The target was the calcium-binding protein from Nocardioides islandensis.

Target sequence: MTGTPGDDVILAPYASSGSVNAGAGDDVVCVVVDASAGTLYAPTYPVRAGGGEDTIVLVVDSDIDVKLDSSATWDVGDVHLQVGLGSLEDAVVSGHRVNVYGTKADNLLVARSTDGALLTGKDGDDVLRLGLVAGGDNHDGLRLASGGPGNDVLTGSPVDDVLTGGPGHDRAVGRAGKDVCTAEVRKSCELR

Starting minibinder sequence: MSFYEKGAIEIEEAIENEDFELVARAYVKYLSLVLKEGEMSEDEFAEVLEERVKGKRRLLVIR

All structures and binding effects described here are computed estimates that only experiments could confirm.

Trial 1 made the binder swaps Arg25His/Arg58Tyr. The predicted outcome was a far less stable complex than that of the reference, the best design so far, which here was the starting one. In the binder's second helix, His25 still rested on target Val59 but lacked the arginine's hydrogen bond to target Ser94. In the binder's strand, Tyr58 kept the backbone hydrogen bonds to target Asp7 and Val9 but lost contact with target Thr4. New packing of binder Glu21 against target Val92 and Arg112 evidently did not compensate. Neither swap could be blamed alone, and both were dropped.

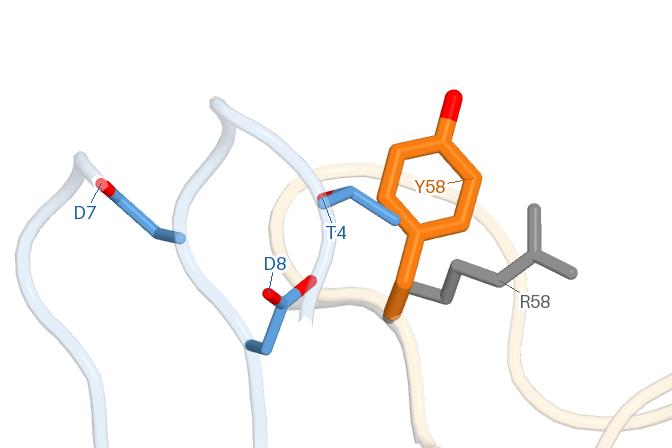
Binder swap Arg58Tyr beside target Thr4, Asp7 and Asp8, with the old side chain in gray, the new one in orange and target residues in blue. Throughout, dashed lines are the polar contacts of just the one model drawn; the discussion ignores those that don't recur across predictions.

Under Glu42Tyr/Arg57Ser, in trial 2, predicted binding was much worse. Glu42, in the binder's third helix, had only grazed target Pro13. Arg57, in the loop before the binder's strand, had lain against target Asp7 and Val9 and hydrogen-bonded to the backbone of target Asp26. Serine is probably too short to do the same, but the variant could not be placed reliably on the target, and the two effects could not be separated. The reference stood.

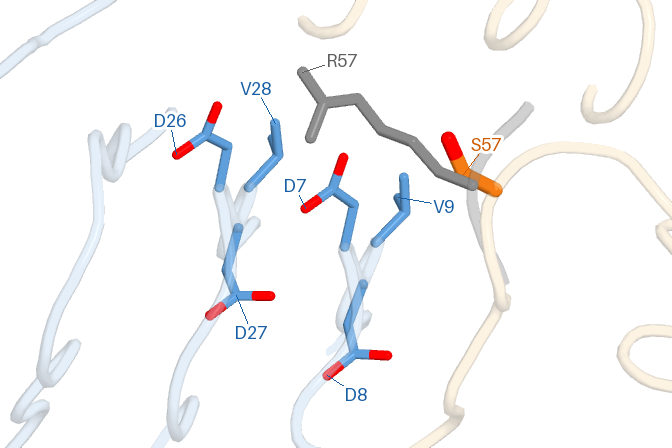
Binder swap Arg57Ser with target Asp7, Val9, Asp26 and their neighbours.

In trial 3, the predicted effect of Arg25Thr on binding was an improvement. Threonine kept the contact with target Val59 and gave up the hydrogen bond to target Ser94, while binder Glu21 gained packing against target Val92. That hydrogen bond was therefore dispensable, and its loss alone was unlikely to explain trial 1. A compact side chain with a methyl group may meet the valine at less cost than a long, flexible arginine. This variant became the reference, and Thr25 was carried forward.

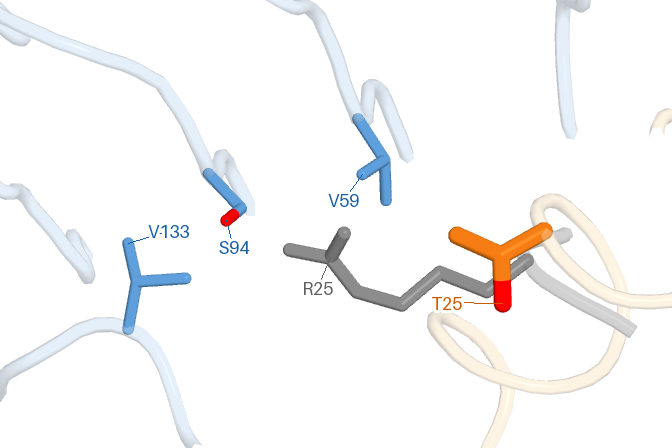
Binder swap Arg25Thr with target Val59, Ser94 and Val133.

Trial 4 tested Leu59Lys, and the computed outcome was a strongly destabilized complex. Leu59, in the binder's strand, had covered target Val9 and Leu11. Lysine covered neither and instead formed backbone hydrogen bonds to target Asp7 and Val9, the partners of binder Arg58 in the reference, suggesting that the strand had slipped. Binder Arg58 gained packing on those two residues and binder Arg57 traded its packing for a salt bridge to target Asp7, while binder Ile15 lost target Val9. A charged side chain appeared poorly suited to this hydrophobic patch, and Leu59 was retained.

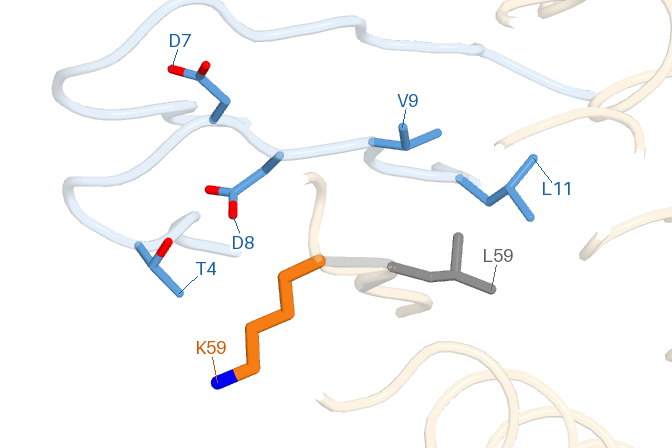
Binder swap Leu59Lys with target Asp7, Val9, Leu11 and nearby residues.

Under Arg57Lys, in trial 5, predicted binding was essentially unaffected. Lysine preserved the contacts with target Asp7 and Val9 and the hydrogen bond to the backbone of target Asp26, and it also reached target Asp8 and Val28. Farther along the binder, Leu60 and Ile62 lost target Met1, and Ile62 also lost target Val20. Either long, positive side chain seemed able to serve this acidic loop region. With no clear gain, the reference kept Arg57.

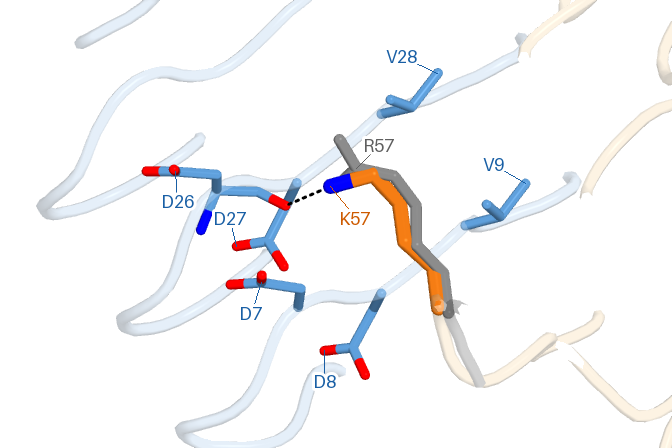
Binder swap Arg57Lys with target Asp7, Asp8, Val9, Asp26, Asp27 and Val28.

The effect of Glu21Lys in trial 6, judged against the reference, was a large reduction in predicted binding. Glu21, in the binder's second helix, had packed against target Val59, Val92 and Arg112 and formed a salt bridge with that arginine. The lysine variant had no dependable bound structure. The likely cause was the charge reversal, which would replace attraction to target Arg112 with repulsion. Glu21 stayed.

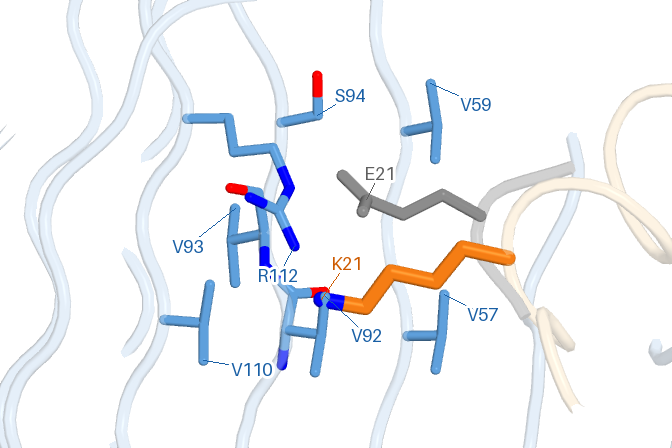
Binder swap Glu21Lys, laid onto the reference's pose, with target Val59, Val92, Arg112 and surrounding residues.

Trial 7 combined Phe20Val/Leu60Met, and the modelled complex came out far less stable. The ring of binder Phe20 had spanned target Val9, Val28 and Val57. The smaller valine held the latter two and touched target Val92, but no longer reached target Val9. In the binder's strand, Met60 kept the backbone bonds to target Val9 and Leu11 and the contact with target Gly3, yet lost the leucine's packing on target Met1, Asp8 and Ile10. Binder Val23 and Ala24 gained target Cys30. Thinner packing at either swapped site could have caused the decline, and neither swap was kept.

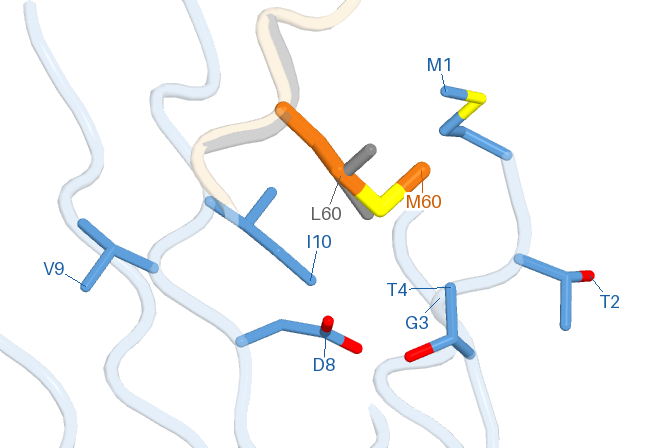
Binder swap Leu60Met with target Met1, Gly3, Asp8, Ile10 and adjacent residues.

Under Glu42Asp, in trial 8, binding was predicted to be worse. In the reference, binder Glu42 sat near the like charge of target Asp34, whereas the shorter aspartate made no lasting contact with the target. Moving that charge away might have been expected to help, so the contacts did not explain the result. Aspartate's lower helix propensity may have contributed. The reference was unchanged.

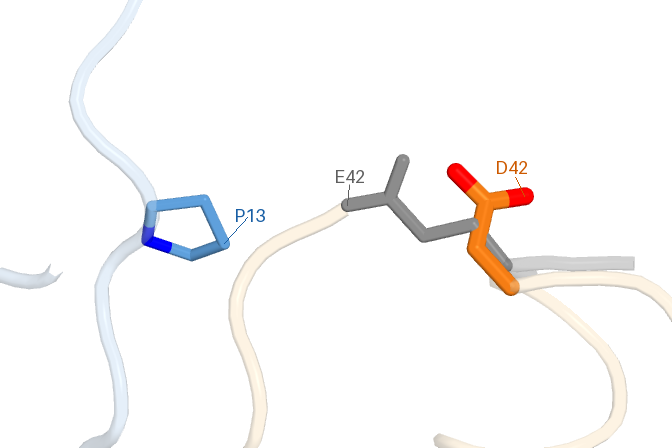
Binder swap Glu42Asp beside target Pro13.

In trial 9, the effect of Ile15Leu/Arg57Leu was a steep drop in computed binding. Ile15, in the binder's first helix, had rested on target Val9, but the variant's position on the target was too uncertain to assign new contacts. Leucine at binder position 57 has neither a positive charge nor a side-chain donor for the backbone of target Asp26. That fitted the results with serine and lysine, although Ile15Leu could also have been responsible. Both swaps were discarded.

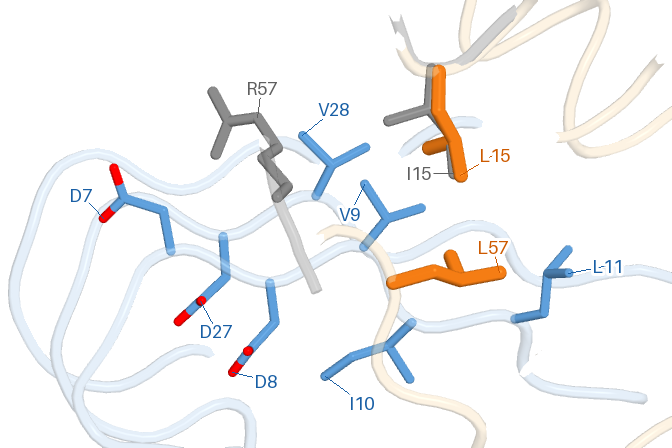
Binder swaps Arg57Leu and Ile15Leu, laid onto the reference's pose, with target Asp7, Val9, Leu11 and their neighbours.

Trial 10 introduced Val23Ile/Thr25Tyr, with a less stable complex as the predicted outcome. In the binder's second helix, Ile23 extended the valine's contact with target Leu11 to target Val9 and Cys30, while binder Phe20 lost target Val9, perhaps through crowding. Tyr25 gave up the threonine's contact with target Val59 and found no steady replacement. Either change might have outweighed the isoleucine's added packing, and the reference remained in place.

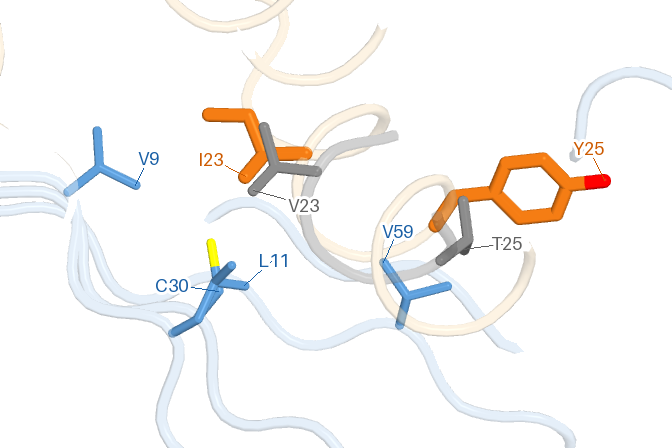
Binder swaps Val23Ile and Thr25Tyr with target Val9, Leu11, Cys30 and Val59.

Under Ala24Tyr/Leu35His, in trial 11, expected binding was far worse. Binder Ala24 had only brushed target Leu11, Cys30, Val32 and Val59. Tyrosine packed against target Cys30, Val31, Val32, Val57 and Val59 and hydrogen-bonded to the backbone of target Val31 and Val59. Binder His35 skimmed target Asp34, where leucine had made no steady contact. Binder Ile62 gained target Pro13, but binder Val23 lost target Leu11. The ring may have displaced the helix, or the histidine may have disturbed the binder's own fold. Despite the extra contacts, the pair was rejected.

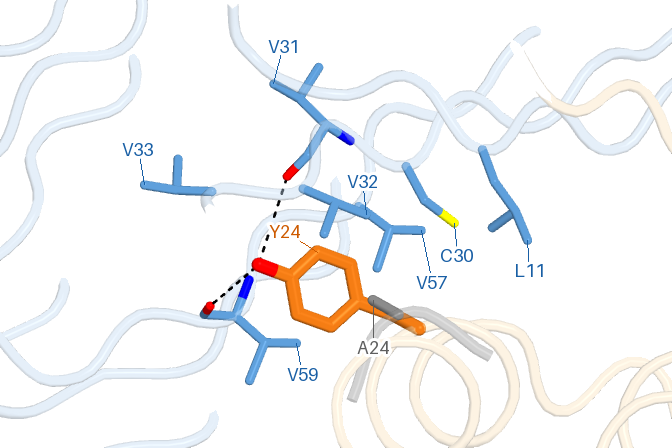
Binder swap Ala24Tyr among target Cys30, Val31, Val32, Val57, Val59 and nearby residues.

The predicted effect of Val23Ser, in trial 12, was a large reduction in binding. Binder Val23 had packed on target Leu11, whereas serine made only glancing contact with that residue and target Cys30. A small polar group probably left this nonpolar surface poorly covered. Val23 was retained.

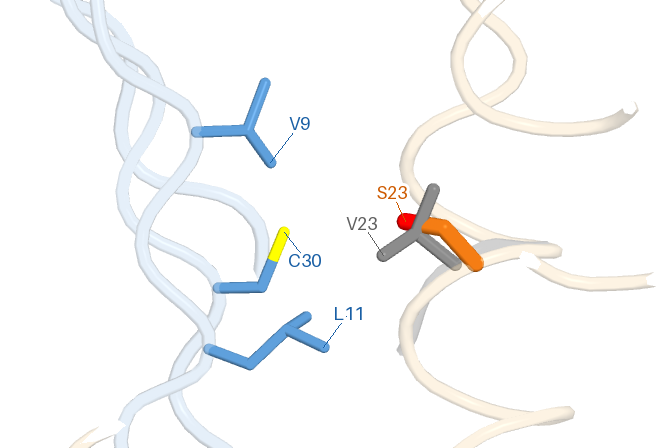
Binder swap Val23Ser with target Val9, Leu11 and Cys30.

Trial 13 paired Ile15Leu/Ala24Pro, and the complex was predicted to be greatly destabilized. Binder Leu15 met target Val9 as isoleucine had. Binder Pro24 packed on target Cys30 and Val57, more firmly than alanine had touched its neighbours, but binder Thr25 lost target Val59. Proline lacks the backbone hydrogen that a helix needs and may have distorted this one. However, Ile15Leu had now appeared in two poor variants and could not be cleared. Neither swap was carried forward.

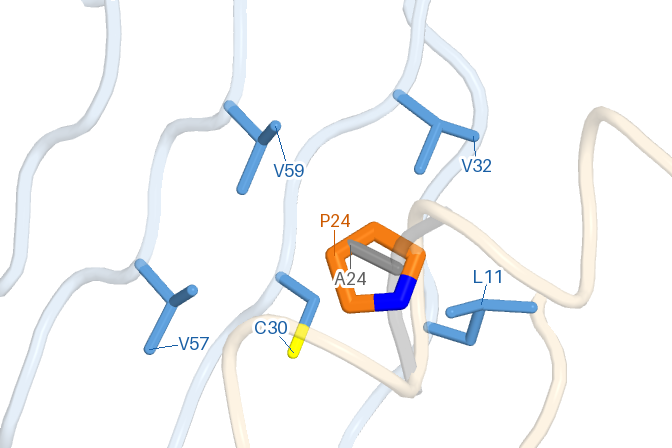
Binder swap Ala24Pro with target Leu11, Cys30, Val32, Val57 and Val59.

Under Arg58Ile, in trial 14, modelled binding was much worse. Binder Arg58 had paired with target Asp7 and Val9 through its backbone, which isoleucine could in principle also do, yet no trustworthy bound arrangement emerged. Those backbone contacts did not explain the loss. The arginine's charge may matter near target Asp7 and Asp8, an inference also consistent with the tyrosine variant in trial 1. Arg58 stayed.

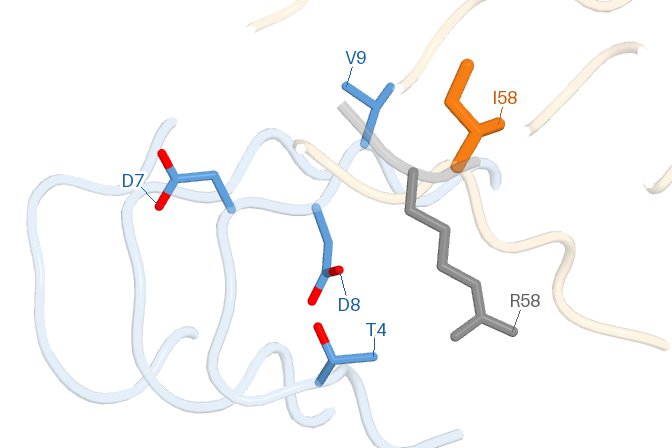
Binder swap Arg58Ile with target Thr4, Asp7, Asp8 and Val9.

In trial 15, the effect of Ala24Ser/Glu42Arg on predicted binding was an improvement over the reference. Binder Ser24 lightly touched the same target residues as alanine, along with target Val57. Binder Arg42 replaced the like-charge encounter with target Asp34 by a salt bridge, packed against target Pro13 and Ser36, and hydrogen-bonded to that serine. These contacts made the arginine the more plausible source of the gain, although neither swap was tested alone. Both were kept.

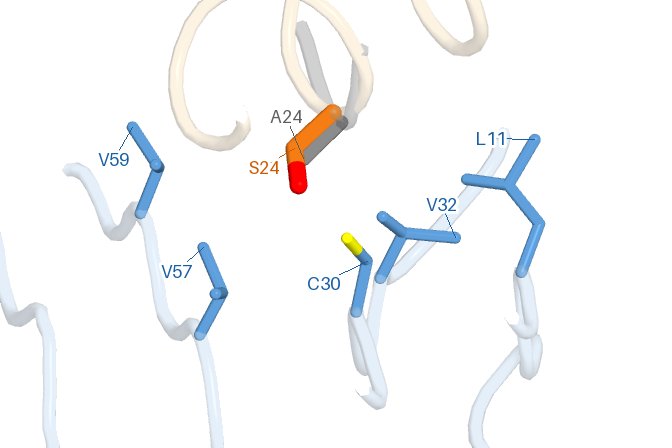
Binder swap Ala24Ser with target Leu11, Cys30, Val32, Val57 and Val59.

The best design overall thus carried Ala24Ser/Arg25Thr/Glu42Arg. It was predicted to bind far better than the starting design, with a confidently modelled interface.

Final minibinder sequence: MSFYEKGAIEIEEAIENEDFELVSTAYVKYLSLVLKEGEMSRDEFAEVLEERVKGKRRLLVIR

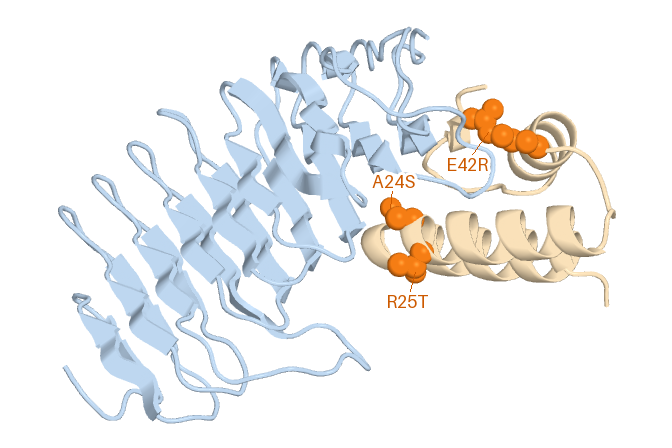
The whole final complex, with the target in pale blue, the binder in pale orange and the side chains that differ from the start as orange spheres.

For this target, the predictions favored a binder strand that paired through Arg58 and Leu60 with the backbone of target Asp7, Val9 and Leu11, extended by binder Ile62. They also favored nonpolar cover for target Val9 and Leu11, supplied by binder Ile15, Phe20, Val23, Tyr27, Leu59 and Val61, with binder Tyr27 and Val28 covering target Val32. Small side chains appeared to suit binder positions 24 and 25, near target Val59.

Around that core, the predictions favored complementary charges: binder Glu21 facing target Arg112, arginine or lysine at binder position 57, Arg58 retained, and probably arginine at binder position 42 facing target Asp34. They argued against lysine at binder positions 21 and 59, serine at 23, aspartate at 42 and isoleucine at 58. Less certainly, because these came only in paired swaps, they disfavored tyrosine or proline at binder position 24, rings at 25, uncharged residues at 57, valine at 20 and methionine at 60.